The exposed face of this target poses a mixed chemical problem. Its helices present a greasy strip, with V114, V118, L121, V122, L139, V142, L146 and L153 among its members, but polar and charged residues interrupt it: D140, D143, N149 and Q150. Nearby lies a polar loop containing N43, G44 and T45. A binder has to bury oil against oil while still giving the polar groups suitable partners.

The target is an SRCR domain-containing protein from the sponge Amphimedon queenslandica, and the sequence shown may be only one domain of it.

Target: MAAPSNFTIIPSHSGNPNLTITIVWPETNIGVLAVVDCPCGTNGTSGGGKLQATRYCGGDFTNGAVWDAPDVMRCNFSDLARTICRLKDLPVGERVRELETLTSDSSALGPTEVAASVSVLVSATGELEGNITLTTTFLDTVDNILVVNQKVLQESQESSNTSSRILDA

The binder is a 69-residue minibinder made of three helices, the first two of which face the target.

Starting binder: MTEKEKFLYSFSEKSSRILKDLRKQGNYEFLFPLIRLVLKVQDAYSNEDDSEFDKVKKALKKLIKEYEN

Here is the predicted structure of the unmutated complex.
């Protein structure tokens, strides 16, 4: 006995319906934990990323299958991370240019935004040849991401008073 | 801060400096392999893929050492 396919809506933080995340639950048997990847989650390496939503199919054979409350908190990305992820739907020129703009303020970027940005940059790497302007924008975007990592290290040193030596070349 | 986070964050400064130098030189043959590894190590960290992180970390250290020599 199985619960029919269902969905869970994760609204955007600003209320923008274009940034809504929809988790689609497949038809699932009683006693099974449904596991689905977060839309716009990071991927591309072995180990099956930790960004997943889950939902237990409860109930019994007498009273039928009943979906439990879903656990979708790991998919509740910031509106900025959702915006970055959707850039993959754009042509490579606009994709890279928009990403450079969105990453230019390093103080607005956290780990989720960095992960989404890396995914977008990887999507563009095979499409840069022969376009100097696009390549320049791509490299500027890479630098924006590296600046975020440098700021996190600098803040850690200042707050902890721990001498975490940065290796010189 | 974990050992992976220490590597990732301190290495970002070194990588940025080297990337800046390579852009000034126009040395794209070294530049793009370095960028690919920088992106891969960040991606492995984000996905909590410890095996891939260690593999790419080794490759990245090796590439930097070759550049500096």
């Amino acid at each position: 006995m199985a619960a029919p396919s269902n969905f869970t809506i994760i609204p955007s933080h600003s209320g923008n319906p274009n940034l809504t995340i929809t988790i689609v639950w497949p038809e699932t048997n009683i006693g099974v934990l449904a596991v689905v990847d977060c839309p716009c989650g990071t991927n591309g390496t072995s180990g099956g990323g930790k960004l997943q939503a889950t939902r237990y199919c409860g109930g019994d054979f007498t009273n039928g299958a009943v979906w439990d409350a879903p656990d979708v908190m790991r998919c509740n990305f910031s509106d900025l991370a959702r915006t970055i992820c959707r850039l993959k739907d754009l042509p490579v020129g606009e994709r890279v240019r928009e990403l450079e703009t969105l990453t230019s303020d390093s103080s607005a970027l956290g780990p989720t935004e960095v992960a989404a940005s890396v995914s977008v940059l990887v999507s563009a790497t095979g499409e840069l040849e022969g376009n100097i302007t696009l390549t320049t924008t791509f490299l500027d975007t890479v630098d924006n991401i590296l600046v975020v990592n440098q700021k996190v290290l600098q803040e850690s040193q200042e707050s902890s008073n721990t001498s975490s030596r940065i290796l010189d070349a | 801060m974990t050992e992976k986070e220490k590597f990732l964050y301190s290495f970002s400064e070194k990588s940025s400096r080297i990337l800046k130098d390579l852009r000034k030189q126009g040395n794209y043959e070294f530049l793009f392999p370095l960028i690919r590894l920088v992106l891969k190590v960040q991606d492995a960290y984000s996905n909590e893929d410890d095996s891939e992180f260690d593999k790419v970390k080794k490759a990245l250290k090796k590439l930097i050492k070759e550049y500096e020599n």

On the starting binder's helix 1, Y9 packs against the target's N149, V152 and L153. S12 hydrogen-bonds to N149, S16 hydrogen-bonds to D143 and packs on L146, and R23 forms a salt bridge with D140 while lying against L139. On helix 2, L31 and I35 meet L139, with I35 also on F138. F32 covers L128 and T135, L39 sits on V118 and L121, and Q42 packs on V114 and V118 and hydrogen-bonds to N149. The structures are models, and every gain, loss or tie in affinity below is likewise a computed estimate, not a measurement.

Tell me whether the L31R/D49Y variant gains or loses affinity for the target. It is predicted to lose affinity, by a large margin, so the parent stays. In the parent, L31 on helix 2 packs on the target's L139, while D49, in the loop after that helix, only grazes S46. The model finds no dependable placement for the variant. A likely factor is the charge that arginine brings to a greasy contact, though the two mutations cannot be separated.

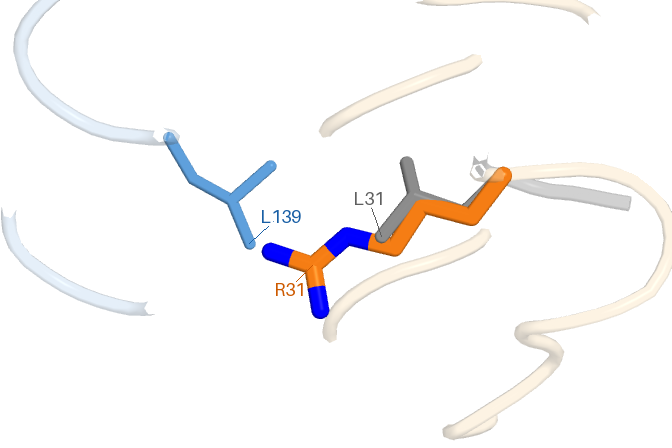
L31R in close-up, with the old side chain gray, the new one orange and the target's L139 blue. In every panel, a dashed line is a polar contact in that particular model; the description keeps to bonds found in a majority of the models.

Does A44F/S46P make this binder a better binder? No, a much worse one, by prediction, and the parent is kept. Both residues lie near the end of helix 2. A44 has no lasting contact with the target, and S46 makes only slight contact with A115, so there is little interface to lose. Yet the variant has no reliable modelled position. Proline fits poorly within a helix, which may contribute, but phenylalanine arrives with it and the blame can't be divided.

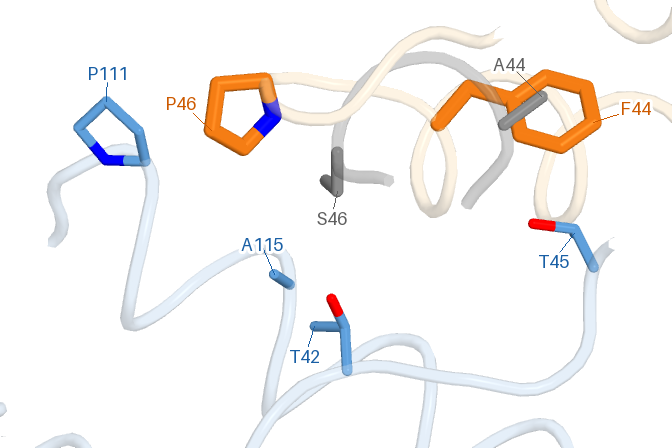
A44F and S46P in close-up, with the target's T42, T45, P111 and A115.

True or false: Y9L would boost the binder's affinity for the target. False; predicted affinity goes down, and the parent stands. Y9, on helix 1, packs on the target's N149, V152 and L153. L9 keeps L153 but trades the other two for Q150 and Q154. Elsewhere, I35 loses its contact with L139. Leucine is smaller than tyrosine and has no aromatic ring, so it probably covers this mixed patch less well.

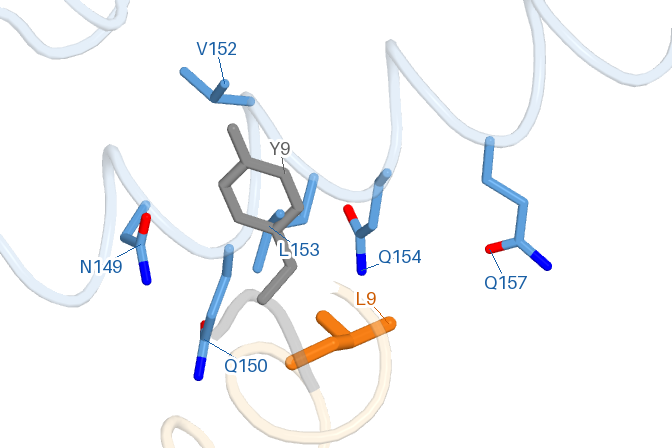
Y9L in close-up, with the target's N149, Q150, V152, L153, Q154 and Q157.

Tell me whether the S16N/L31F variant gains or loses affinity. It loses a great deal, according to the prediction, and is set aside. S16 in the parent hydrogen-bonds to the target's D143 and packs on L146, and L31 packs on L139. With both mutated, the binder has no trustworthy modelled pose. Each new side chain is bulkier than the one it replaces, so crowding is a reasonable guess, but neither mutation is tested alone.

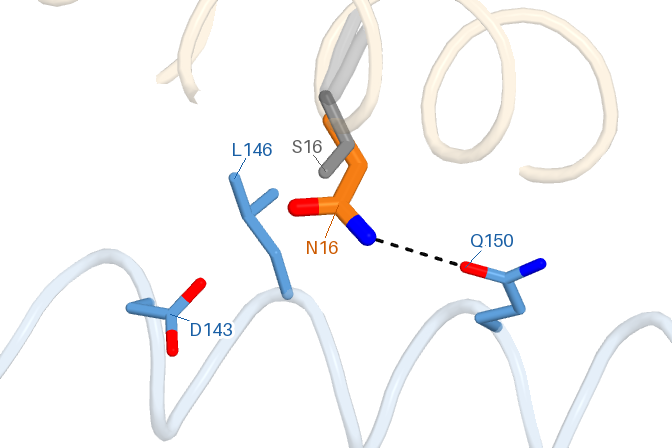
S16N in close-up, with the target's D143, L146 and Q150.

Does Y9V/E68D make a better binder? No, a worse one is expected, and the parent is unchanged. V9 holds on to the target's L153 but loses N149 and V152. Residue 68, on helix 3, has no steady contact with the target before or after. That makes the shrunken side chain at position 9 the likelier cause, though this pair doesn't prove it.

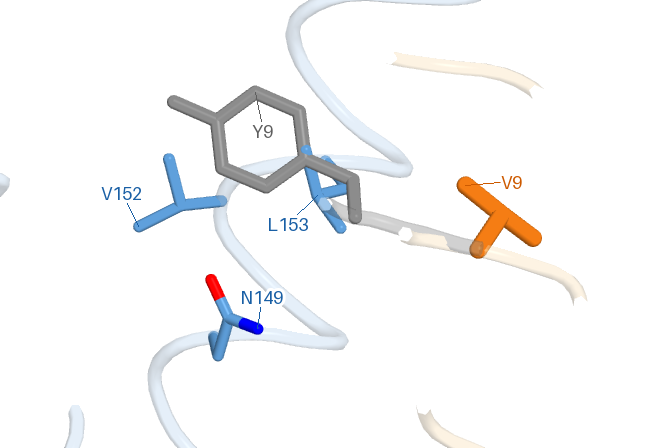
Y9V in close-up, with the target's N149, V152 and L153.

True or false: Y9N/N47L would boost affinity. False; affinity is predicted to fall sharply, and the parent remains. Y9 gives up its aromatic ring at the N149, V152 and L153 patch. At the far end of helix 2, N47, which lightly touches the target's N43, T45, G49 and K50, becomes greasy leucine. No believable pose emerges. Leucine has nothing to offer a polar loop, which may add to the harm, but the two changes can't be told apart.

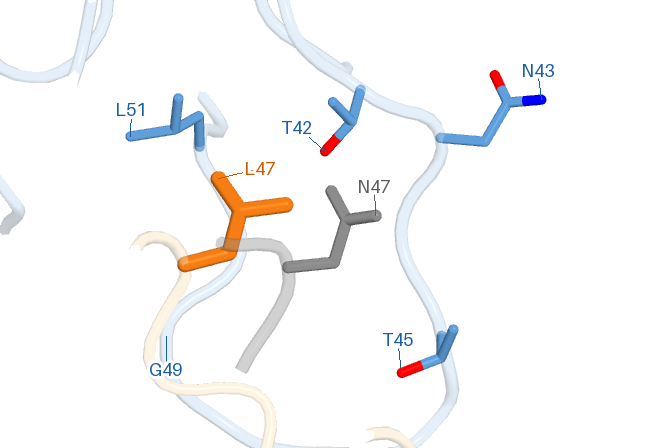
N47L in close-up, with the target's T42, N43, T45, G49 and L51.

Tell me whether the N47E variant gains or loses affinity. It gains affinity in the prediction, and becomes the new parent. N47 has only light contacts with the target's loop, whereas E47 packs on T42 and G49. Its neighbor E48 also picks up a salt bridge with the target's K50. Extra negative charge near a lysine plausibly suits this corner.

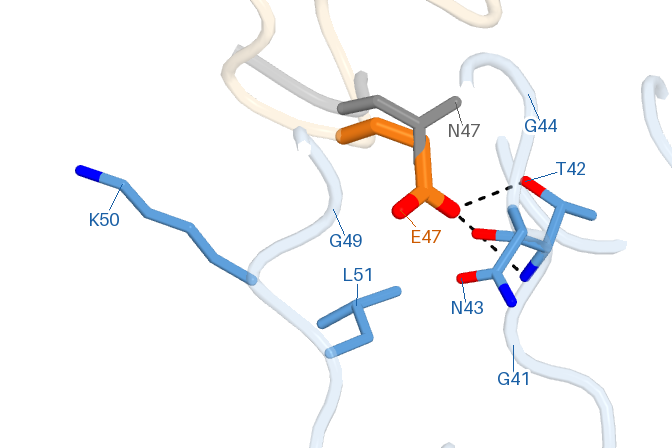
N47E in close-up, with the target's G41, T42, N43, G44, G49, K50 and L51.

Does I35L/E47D, made on that parent, give a better binder? No, a far worse one, by prediction, so E47 and I35 stay. L35 still meets the target's F138 and L139 and adds V142. D47, one carbon shorter than glutamate, only skims N43 and G48. The whole pose shifts: E48 loses K50 and L39 loses V118, while K20 gains a salt bridge with D143. Losses and gains are mixed, so the contacts alone do not explain so large a drop.

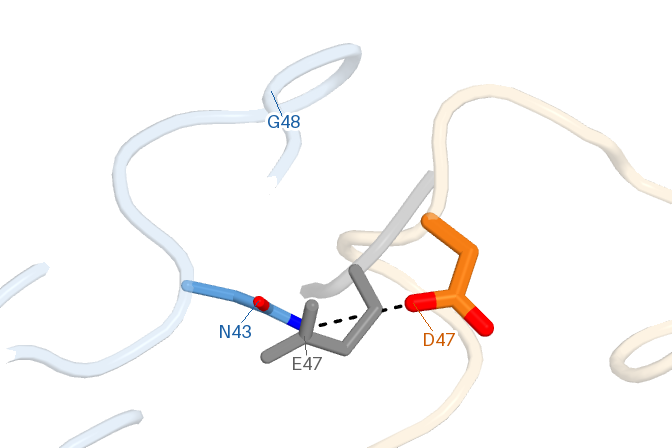
E47D in close-up, with the target's N43 and G48.

True or false: Y28F/D49S would boost affinity. False; affinity is predicted to drop a long way, and the parent holds. Y28, at the start of helix 2, brushes the target's I132, and F28 has no steady contact. Position 49 touches the target only lightly either way, shifting from T45 to G48. E48 also loses its salt bridge with K50, which may cost something. Even so, these changes look too modest for the size of the loss.

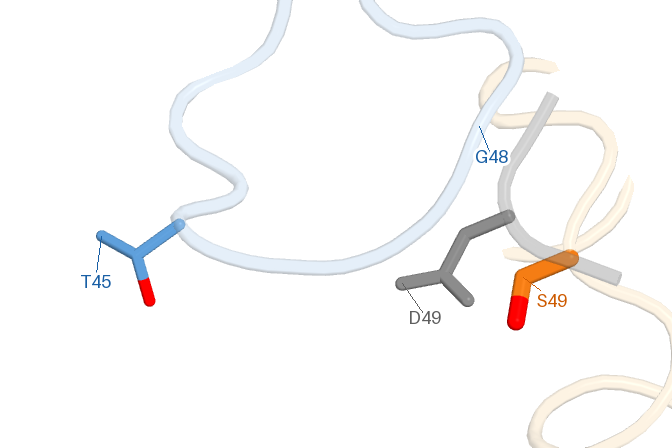
D49S in close-up, with the target's T45 and G48.

Tell me whether the E48R variant gains or loses affinity. It loses affinity, the prediction says, and is not carried forward. In the parent, E48 packs on the target's K50 and forms a salt bridge with it. R48 merely brushes G47 and K50, and L39 loses V122. Swapping an acid for a base puts like charges near each other, a probable reason for the loss.

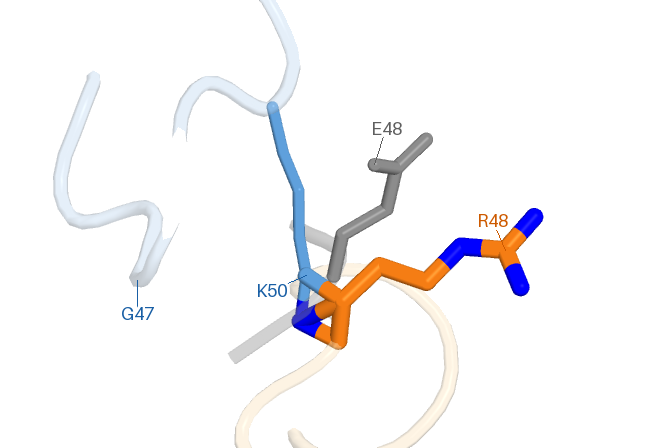
E48R in close-up, with the target's G47 and K50.

Does L39Y make this binder a better binder? No, a much worse one is predicted, and L39 stays. This residue of helix 2 packs on the target's V118, L121 and V122, a thoroughly greasy spot. With tyrosine there, the model no longer places the binder reliably. Tyrosine is larger and carries a polar hydroxyl, so it probably fits this spot badly.

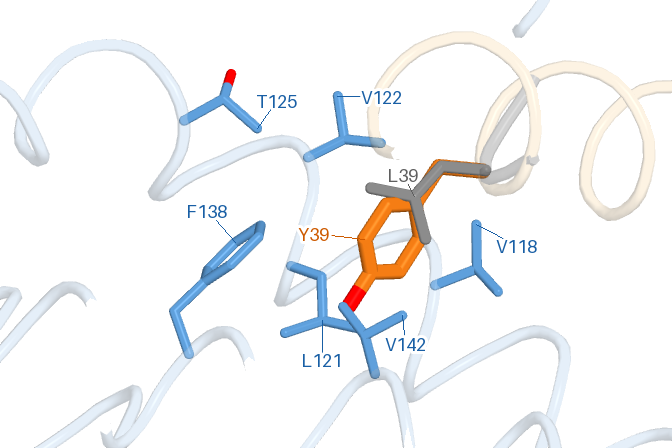
L39Y in close-up, with the target's V118, L121, V122, T125, F138 and V142.

True or false: L31A/I35A would boost affinity. True, predicted affinity goes up, and both alanines join E47 in the parent. The direct contacts shrink: A31 just reaches the target's L139, and A35 swaps F138 and L139 for V142. Around them, Y28 gains a hydrogen bond to T136 and packs on L139, while F32 exchanges T135 for T125. The E48 salt bridge with K50 disappears. Perhaps the smaller side chains let their neighbors settle better, but the mutations come as a pair.

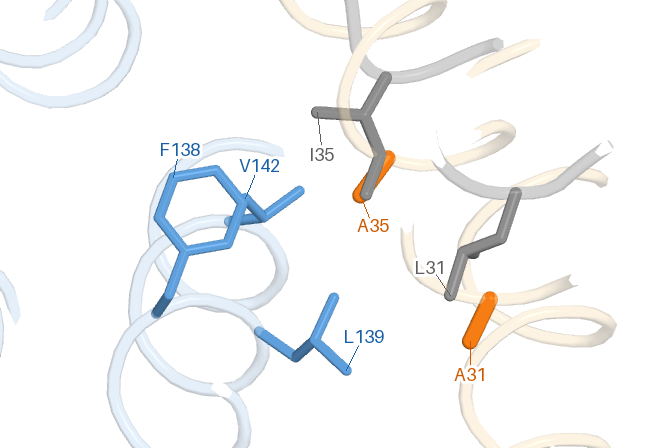
L31A and I35A in close-up, with the target's F138, L139 and V142.

Tell me whether the A31K/A35Q variant gains or loses affinity. It is predicted to lose heavily, and the alanines are retained. They sit by the target's L139 and V142, and the longer, polar replacements leave the binder without a dependable pose. Long polar side chains facing greasy residues are a likely problem, though which one matters more is unknown.

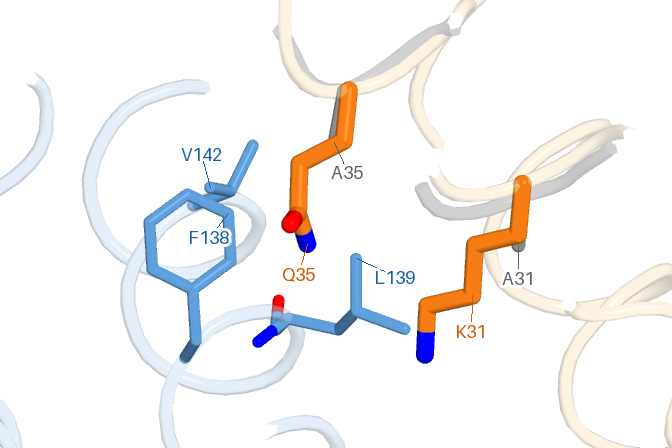
A31K and A35Q in close-up, with the target's F138, L139 and V142.

Does E47Q make a better binder? No, it's no different, as far as the prediction can tell, and the parent keeps E47. In this parent, E47 packs on the target's N43, and Q47 has no steady contact. Losing the negative charge costs nothing visible here, which suggests that this contact contributes little.

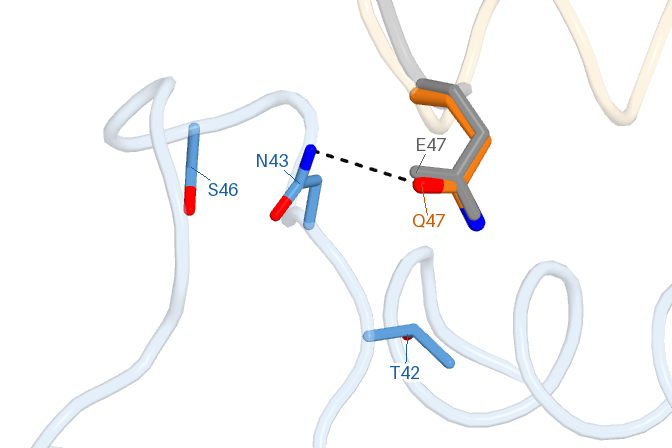
E47Q in close-up, with the target's T42, N43 and S46.

True or false: K14A would boost affinity. False; affinity is expected to stay level, and K14 remains. Position 14, on helix 1, has no steady contact with the target in either form, which fits the result. A few contacts appear elsewhere, including a hydrogen bond from the backbone of S12 to Q150, without changing the verdict.

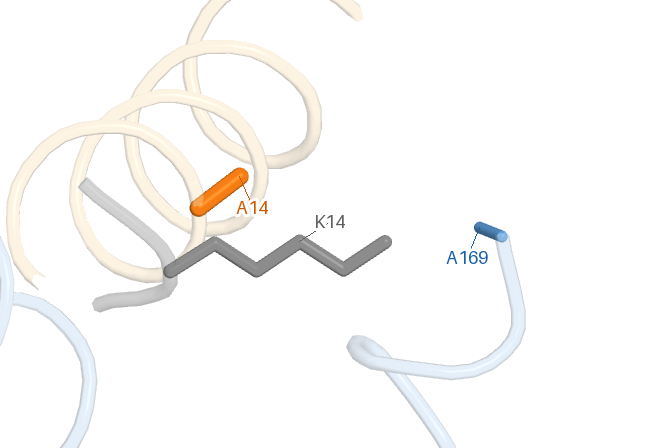
K14A in close-up, with the target's A169.

Tell me whether the R23N/D43Q variant gains or loses affinity. It gains affinity, by prediction, and both mutations are carried forward. R23 packs on the target's L139 and pairs with D140 in a salt bridge. N23 gives up that bridge but hydrogen-bonds to D140 and packs on T136 and L139. On helix 2, Q43 stays on V118, as D43 did. Removing the aspartate's charge beside a valine may help, but the gain belongs to the pair.

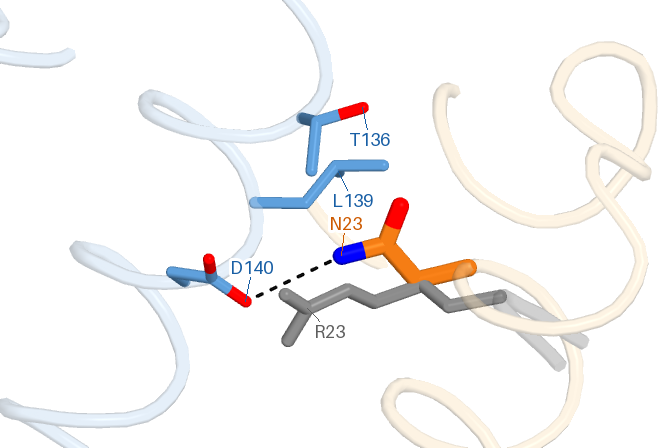
R23N in close-up, with the target's T136, L139 and D140.

That last variant is the overall best. It carries R23N, L31A, I35A, D43Q and N47E, and its predicted improvement over the starting binder is large.

Final binder: MTEKEKFLYSFSEKSSRILKDLNKQGNYEFAFPLARLVLKVQQAYSEEDDSEFDKVKKALKKLIKEYEN

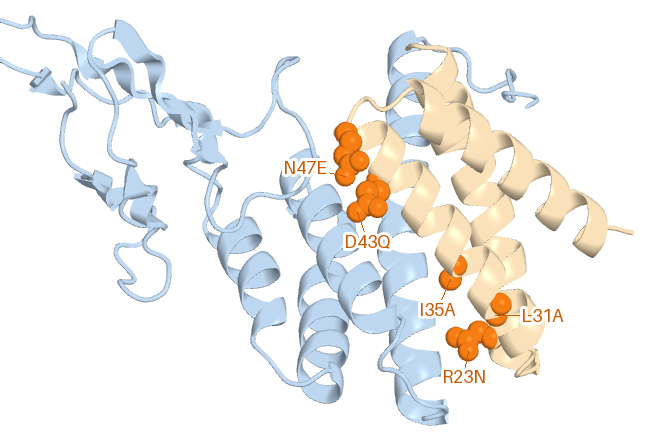
The whole final complex, with the target pale blue, the binder pale orange and the side chains that differ from the start shown as orange spheres.

What does this target want from a binder? At position 9, the predictions favor a large aromatic side chain against N149, V152 and L153: leucine alone loses, and valine and asparagine lose in company. At position 39, they favor leucine in the greasy pocket of V118, L121 and V122, and tyrosine is to be avoided.

Positions 31 and 35, facing L139 and V142, seem to want small, greasy side chains. The alanine pair gains, while the larger or polar replacements tried lose, though always alongside another mutation. Nearby, the final model has Y28 hydrogen-bonded to T136, a reason to keep its hydroxyl, though Y28F is tested only together with D49S.

Along the polar stretch, modest partners appear to be enough. S12 and S16 hydrogen-bond to N149 and to D143 and Q150, K20 forms a salt bridge with D143, and N23 answers D140 without a full charge. Asparagine at 23 and glutamine at 43 are favored only as a pair.

Near the loop, glutamate at 47 beats asparagine in the early parent, but glutamine equals it later, so its charge may not be essential. At 48, arginine near K50 is disfavored, although the salt bridge there can vanish without an overall loss. Position 14, which doesn't touch the target, looks free to change, at least to alanine. The predictions also warn against putting phenylalanine at 44 and proline at 46 together.